Target, a DUF1161 domain-containing protein from Phyllobacterium: MVALCTALFSVGAQAASEKQRSVVACTTALAKKNLKPVSAPTATFNPRGNRVTVEGKATGGASYVCQTHNNMVISIAIK

Starting antibody Fv, heavy and light variable domains: VH: EVQLVESGGGLVQPGGSLRLSCAASEITSNKIDMRWVRQAPGKGLEWVSDILSGGKTYYADSVKGRFSISRDNSKNTMYLQMSDLRAEDTAVYYCARIYIRYEQYREVWGQGTTVTVSS VL: DIQMTQSPASLSASVGDRVTISCQASQDVSYDLNWYQHKPGRAPKLLIFDALFLHTGVPSRFSGSGSGTHFTLTISSLQPEDIATYYCLQYWGDTATFGGGTKVEIK

Predicted starting complex, target first:
């Protein structure tokens, strides 16, 4: 069972899962700043360090870049 | 706050082996990435190897197959096993520890250990 | 492998000057780039991580910008203690690569 589950994970499936979790984390962090995404963000996965960069447009004409490591937001830039 | 001390450097003949160690003064997290970087005399910085918290390892092409990075979490120590050493491996070797503490990204460095490969 | 081209190789400026150093990657590395300061006989010091973010304890005169293939380190007002060689490091995927370095001196 465990070996079979491990064999089903691929780099592509891991990337999609990590991106989804990081988008959720970044959206939560934006909400704490009273900002909300206005469109689907761009998420870029780097398997080194389980890193995701989430960027996009938010309410009030703002732009954001949100960095996660292991799905934890470590930094967010608002422009 | 965390201090890193490299050791194991010295003089070795071409084809020889050395093991470098990088010991940390305290345990800060179980999710720590570690890195070796070197600087040959008169040259710039060169990345050598990483070991990530999950155990995955990465190597520069110049050292693949000759160097092996490892960690012993019980001793809070990272190792670089160097084999088939060549003159171009002569350098100061620095270790770095990369982690998150108090919700802040932290990267700390040791002061280096010198490896000299000479006949 | 990803090549990093750093420019200029050296520069000389006066105290108080704005200094700009750039790195160009041969492939898109997203924001996965750090900037380091290195002084002879000392360990490298992280200044900027993930292209944009100031490392704890680093003076605010240092800033980073860029993404993808072009990155910039800026020192807004050069100080005597900023004499050093500066390096970018990309860490996309399976490799990491330093730029060739920029030696900064005071006139």
């Amino acid at each position: 069972m465990v070996a079979l589950c491990t064999a089903l994970f691929s780099v592509g499936a891991q990337a999609a899962s990590e991106k989804q979790r990081s988008v959720v984390a970044c959206t939560t962090a934006l909400a704490k700043k009273n900002l909300k995404p206005v469109s689907a963000p761009t998420a870029t996965f780097n398997p080194r360090g389980n890193r995701v960069t989430v960027e996009g447009k938010a309410t009030g004409g703002a732009s954001y870049v949100c960095q996660t490591h292991n799905n934890m937001v470590i930094s967010i830039a608002i422009k | 706050e965390v201090q890193l001390v490299e050791s194991g450097g010295g003089l070795v003949q071409p084809g020889g082996s050395l093991r470098l160690s990088c010991a940390a003064s305290e345990i800060t997290s179980n999710k720590i990435d570690m890195r070796w970087v070197r600087q040959a005399p008169g040259k710039g910085l060169e990345w050598v190897s990483d070991i990530l918290s999950g155990g995955k390892t990465y190597y520069a092409d110049s050292v693949k197959g000759r160097f092996s990075i490892s960690r012993d979490n019980s001793k809070n120590t990272m190792y670089l096993q160097m084999s088939d050493l060549r003159a171009e491996d002569t350098a100061v070797y620095y270790c770095a520890r990369i982690y998150i503490r108090y919700e802040q990204y932290r990267e700390v460095w040791g002061q280096g250990t010198t490896v000299t490969v000479s006949s | 492998d990803i090549q990093m081209t750093q420019s200029p190789a050296s520069l000389s400026a006066s105290v108080g000057d704005r200094v700009t150093i750039s790195c160009q990657a041969s492939q898109d590395v997203s924001y996965d780039l750090n900037w380091y300061q290195h002084k002879p006989g000392r360990a490298p010091k992280l200044l900027i991580f993930d292209a944009l973010f100031l490392h704890t304890g680093v003076p605010s005169r240092f800033s980073g910008s860029g993404s993808g293939t072009h990155f910039t380190l800026t020192i807004s007002s050069l100080q005597p203690e900023d004499i050093a060689t500066y390096y970018c490091l990309q860490y996309w995927g399976d490799t990491a690569t330093f730029g060739g370095g920029t030696k900064v001196e005071i006139k």

The site consisted mainly of target strands, with R48 in a loop between them. The light chain covered T44 to N46, R51, T53, E55, V65, Q67 and I74 to A77. Heavy CDR-H3 reached H69 and I74, and both chains met R48. Below, binder residues are labelled heavy or light, and unlabelled residues belong to the target; numbering is sequential along each chain rather than by an antibody scheme.

All structures and effects were predicted computationally, and real binding may differ. Each step made one replacement in the working design, the best obtained up to that point.

## Step 1: heavy D50S

Heavy D50, in CDR-H2, formed a salt bridge with R48. With serine in its place, the binder was predicted to underperform the working design, and the replacement was dropped.

The serine hydrogen-bonded to R48, and heavy D33 took up a salt bridge with it. Among other shifts, light G93 lost its backbone hydrogen bond to that arginine. A neutral hydroxyl was probably a poor substitute for the carboxylate, especially with the positive heavy R35 nearby.

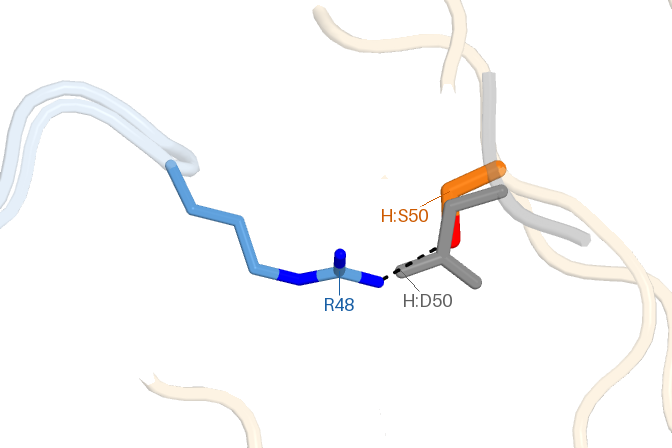
Heavy D50S and target R48, with the old side chain in gray, the new one in orange and the target residue in blue. These views use one predicted model apiece and draw its polar contacts as dashes; some don't hold up in repeat predictions, and the text doesn't count them.

## Step 2: light L52V

Light L52, in CDR-L2, rested against V65. With valine there, the target was expected to be held more weakly, so leucine stayed.

The valine made no consistent contact with the target. At N46, packing by light D32 and a backbone hydrogen bond from light Y91 also disappeared. The shorter side chain apparently could not span the gap to V65.

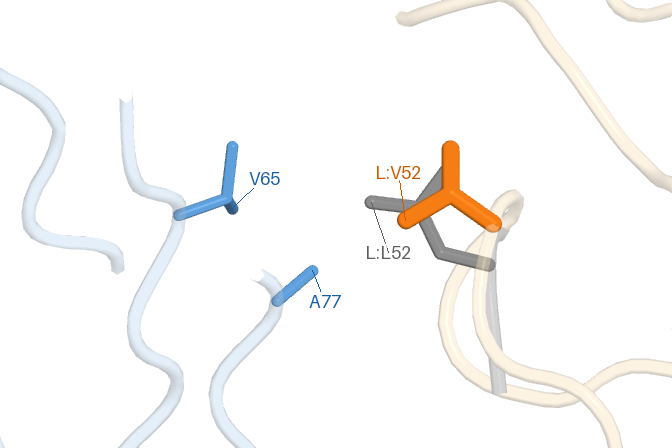
Light L52V with target V65 and A77.

## Step 3: light A96L

Light A96, in CDR-L3, only grazed R48. Its replacement by leucine was classed as neutral for predicted affinity and was not retained.

The leucine lay against R48, and light W92 gained a backbone hydrogen bond to N46. However, light Y91 and light G93 lost theirs, and light D32 stopped packing against N46. These gains and losses may have cancelled.

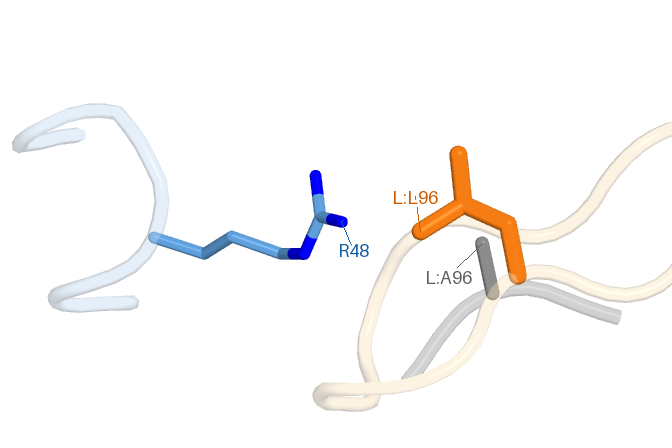
Light A96L with target R48.

## Step 4: light Y31Q

Light Y31, in CDR-L1, covered T53, E55 and V65 and hydrogen-bonded to E55. Glutamine at this position was a large loss for predicted binding and was discarded.

The complex could not be modelled with confidence, so no new contacts could be assigned. Glutamine can form hydrogen bonds, but it lacks the broad, flat ring that presumably allowed tyrosine to lie across these strands.

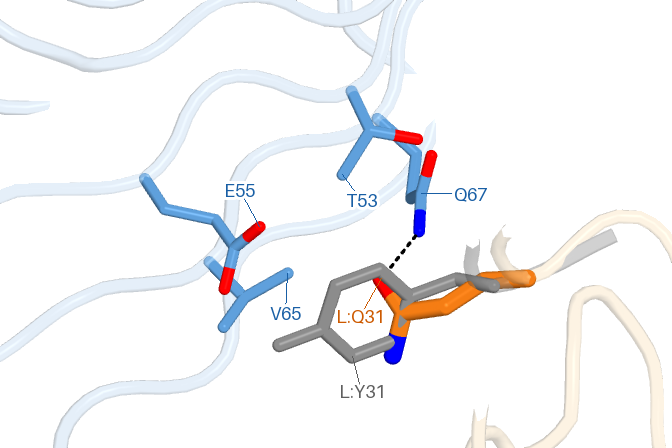
Light Y31Q with target T53, E55, V65 and Q67.

## Step 5: light Y31M

The same tyrosine, with its contacts to T53, E55 and V65, was next replaced by methionine. Predicted binding strength shrank sharply, and light Y31 was kept.

Again, no reliable binding geometry emerged. Neither a flexible polar side chain nor a flexible hydrophobic one had substituted for tyrosine. This suggested a need for the ring, its hydroxyl or both, although the variants did not separate these possibilities.

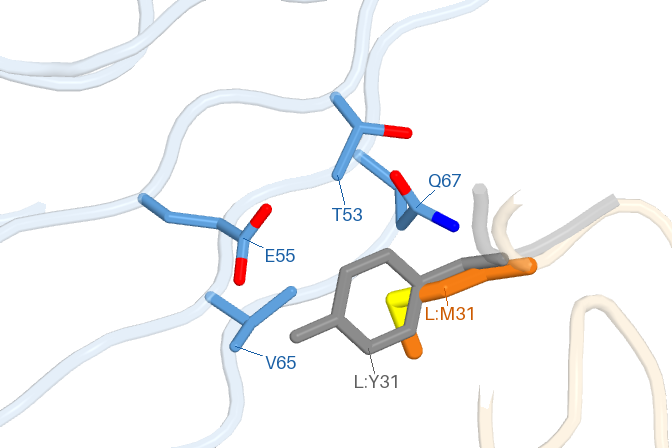
Light Y31M with target T53, E55, V65 and Q67.

## Step 6: heavy Y105D

Heavy Y105, in CDR-H3, leaned on H69 and I74. When the aspartate variant was examined, predicted binding was on a par with the working design, which remained unchanged.

The aspartate had no persistent target contact, and heavy I100 also lost touch with I74. That these losses cost so little suggested that the tyrosine's packing contributed only modestly.

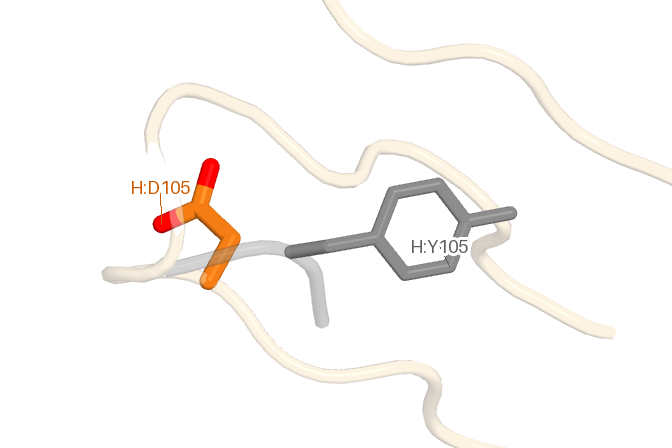
Heavy Y105D, with the old binder laid onto the new pose and no target residue close enough to be drawn.

## Step 7: light D32F

Light D32, in CDR-L1, hydrogen-bonded to and lay against N46, and it formed a salt bridge with R51. The phenylalanine variant was predicted to outperform the working design and took its place.

The ring packed against both N46 and R51. Light Y91 gained contact with R48, while heavy Y105 lost contact with H69. Aromatic faces pair well with flat amide and guanidinium groups, and such packing may have been worth more than polar bonds that require a carboxylate to shed its water.

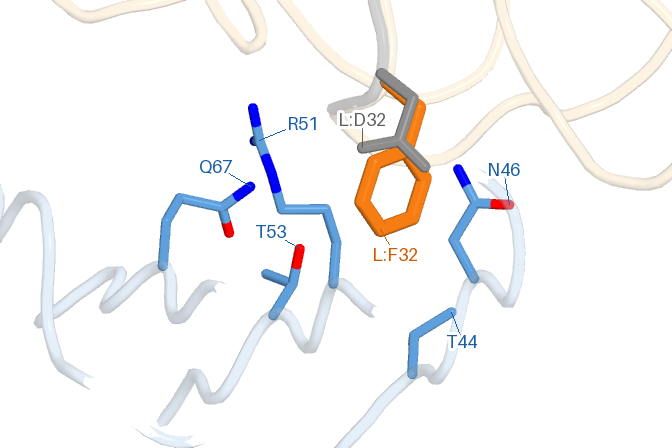
Light D32F with target T44, N46, R51, T53 and Q67.

## Step 8: light L52F

Light L52, which contacted V65, was changed to phenylalanine in the design now carrying light D32F. The target was expected to be held more weakly, and the replacement was rejected.

The ring reached A77 as well as V65, so contacts alone did not explain the decline. Since the smaller valine had also fared worse, the position probably favored the particular size and shape of leucine.

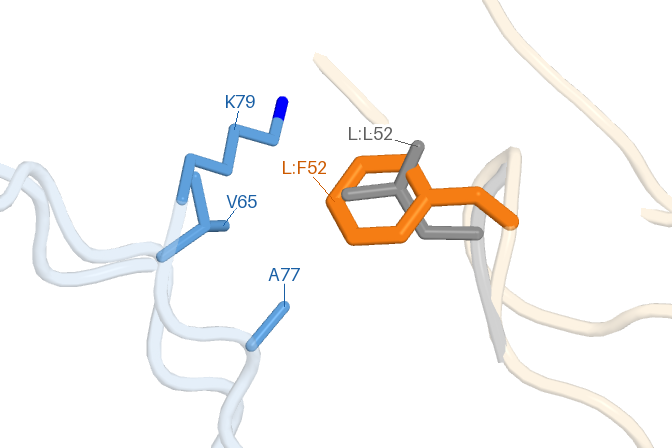
Light L52F with target V65, A77 and K79.

## Step 9: heavy Y58D

Heavy Y58, in CDR-H2, lay alongside R48. Aspartate here was classed as reducing predicted affinity and was not adopted.

The new carboxylate did form a salt bridge with R48. With heavy D50 already supplying a countercharge, another probably added less than the aromatic packing it displaced. As at light position 32, a ring was preferred to an acid beside a target arginine.

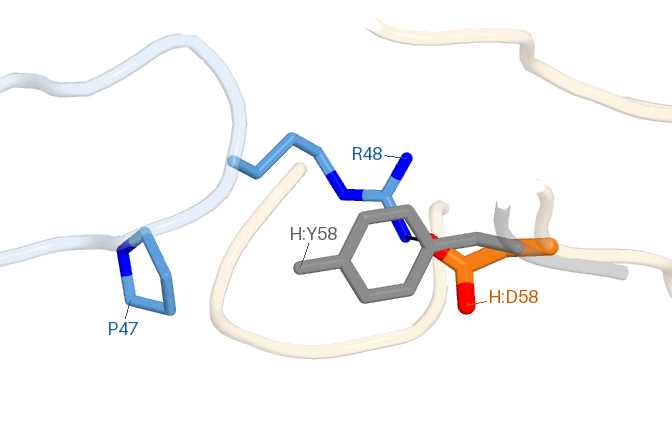
Heavy Y58D with target P47 and R48.

## Step 10: heavy L52Q

In the working design, heavy L52 of CDR-H2 made only glancing contact with P47, R48 and G49. Glutamine was binding-neutral in the prediction, and leucine was retained.

The glutamine hydrogen-bonded to the P47 backbone and rested against R48. A new hydrogen bond may do little more than replace one made with water, which would account for the lack of benefit.

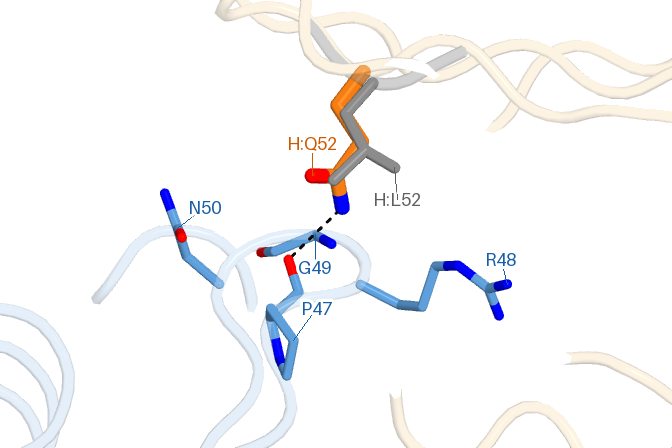
Heavy L52Q with target P47, R48, G49 and N50.

## Step 11: light Y91R

Light Y91, in CDR-L3, contacted R48 and R51, hydrogen-bonded to R51 and made a backbone hydrogen bond to N46. Predicted binding strength persisted in the arginine variant, which was not carried forward.

The backbone bond survived, but the new positive charge sat close to R51, and light F49 in the framework lost contact with I74. These changes did not account for the tolerance. Possibly the position acted mainly through its backbone.

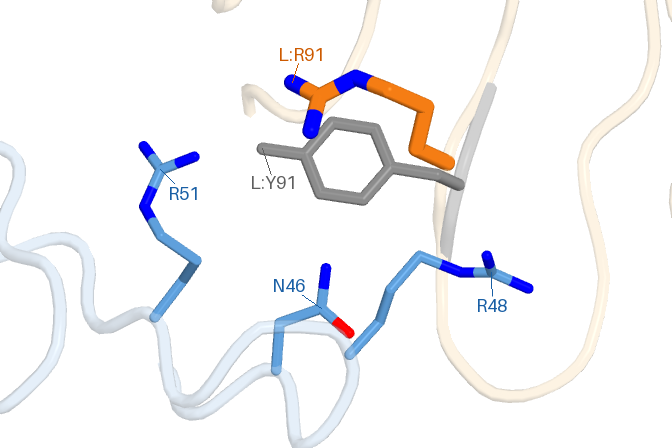
Light Y91R with target N46, R48 and R51.

## Step 12: light A96I

Light A96, still at the margin of R48, was replaced by isoleucine. The computed result was parity with the working design, so alanine remained.

Isoleucine packed against R48, but backbone hydrogen bonds from light G93 to N46 and from light T95 to R48 were lost. As with leucine, extra bulk seemed to buy side-chain contact at the expense of the loop's backbone bonding.

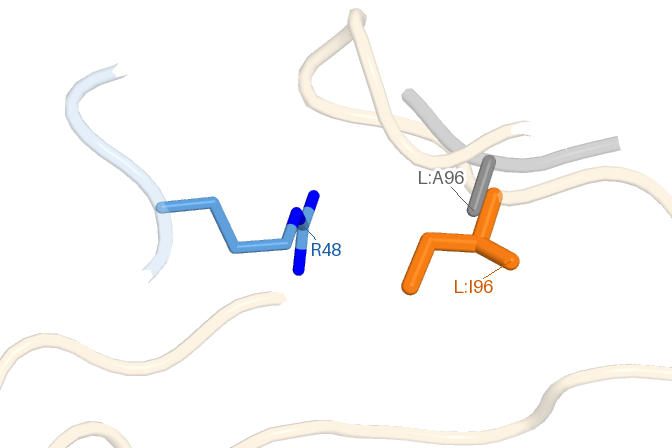
Light A96I with target R48.

## Step 13: light S30M

Light S30, in CDR-L1, brushed T44 and T53. The methionine variant was predicted to underperform the working design and was set aside.

Methionine settled against T44 with no evident loss elsewhere, leaving the decline unexplained by contacts. Restraining a long, flexible side chain may have cost more than this small patch returned.

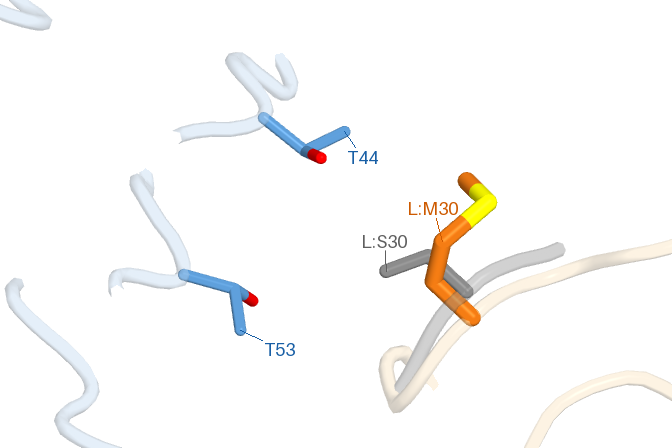
Light S30M with target T44 and T53.

## Step 14: heavy S53D

Heavy S53, in CDR-H2, had no stable contact with the target. With aspartate there, the target was expected to be held more tightly, and the replacement joined light D32F in the working design.

The aspartate itself only skimmed N50 and N70. Elsewhere, heavy Y58 gained a hydrogen bond to the R48 backbone and light W92 met P47, while light D94 lost a backbone hydrogen bond to R48. The benefit was probably indirect, arising from a small shift in fit or from added negative charge facing a basic target.

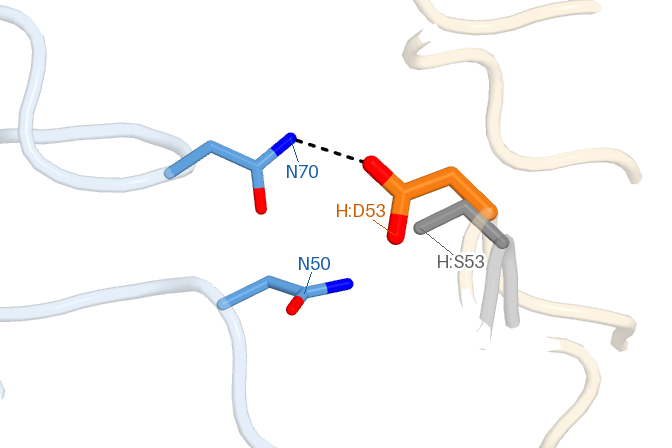
Heavy S53D with target N50 and N70.

## Step 15: heavy E103Y

Heavy E103, in CDR-H3, made marginal contact with V73 and I74. Tyrosine at this position was classed as enhancing predicted affinity and was adopted.

The tyrosine packed against V73 and formed a backbone-to-backbone hydrogen bond with it. Neighboring heavy Y102 also reached V73, although heavy Y58 lost its recently gained hydrogen bond. A ring likely suited this hydrophobic stretch better than a carboxylate and helped bring the loop against the strand.

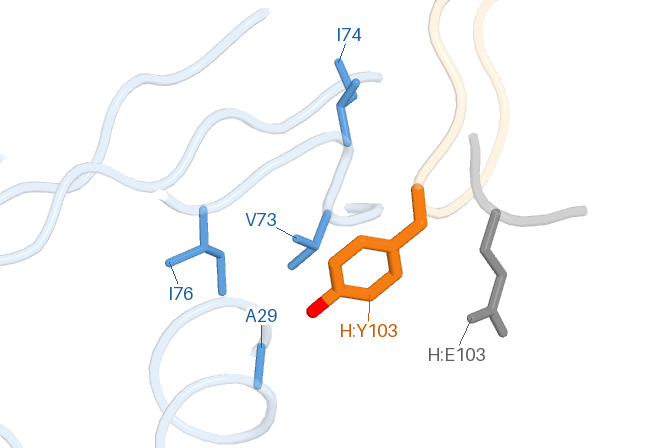
Heavy E103Y with target A29, V73, I74 and I76.

## Final design and requirements of the site

The best design combined light D32F, heavy S53D and heavy E103Y. Its interface was modelled with confidence, and it was predicted to bind far better than the starting antibody.

Final sequence: VH: EVQLVESGGGLVQPGGSLRLSCAASEITSNKIDMRWVRQAPGKGLEWVSDILDGGKTYYADSVKGRFSISRDNSKNTMYLQMSDLRAEDTAVYYCARIYIRYYQYREVWGQGTTVTVSS VL: DIQMTQSPASLSASVGDRVTISCQASQDVSYFLNWYQHKPGRAPKLLIFDALFLHTGVPSRFSGSGSGTHFTLTISSLQPEDIATYYCLQYWGDTATFGGGTKVEIK

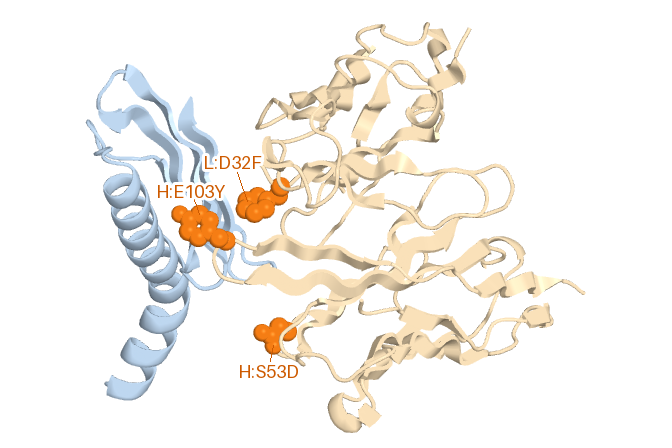
The whole final complex, with the target in pale blue, the binder in pale orange and the side chains that differ from the start as orange spheres.

The predictions favored aromatic cover over the target's strands: tyrosine at light 31 across T53, E55 and V65, phenylalanine at light 32 against N46 and R51, and tyrosine at heavy 103 against V73. Light Y31 was the most sensitive position tested. Light W92 and light F53 also lay on the strands but were never varied.

At R48, the favored arrangement was a countercharge from heavy D50 together with the ring of heavy Y58, while the light CDR-L3 backbone bonded to N46 and R48. Leucine suited light 52 beside V65, and aspartate was preferred to serine at heavy 53.

The predictions argued against removing the light Y31 ring, neutralizing heavy D50, exchanging heavy Y58 for an acid, resizing light L52 or extending light S30 to methionine. The replacements tried at heavy 52, heavy 105, light 91 and light 96 made little difference, and an added contact did not by itself ensure better predicted binding.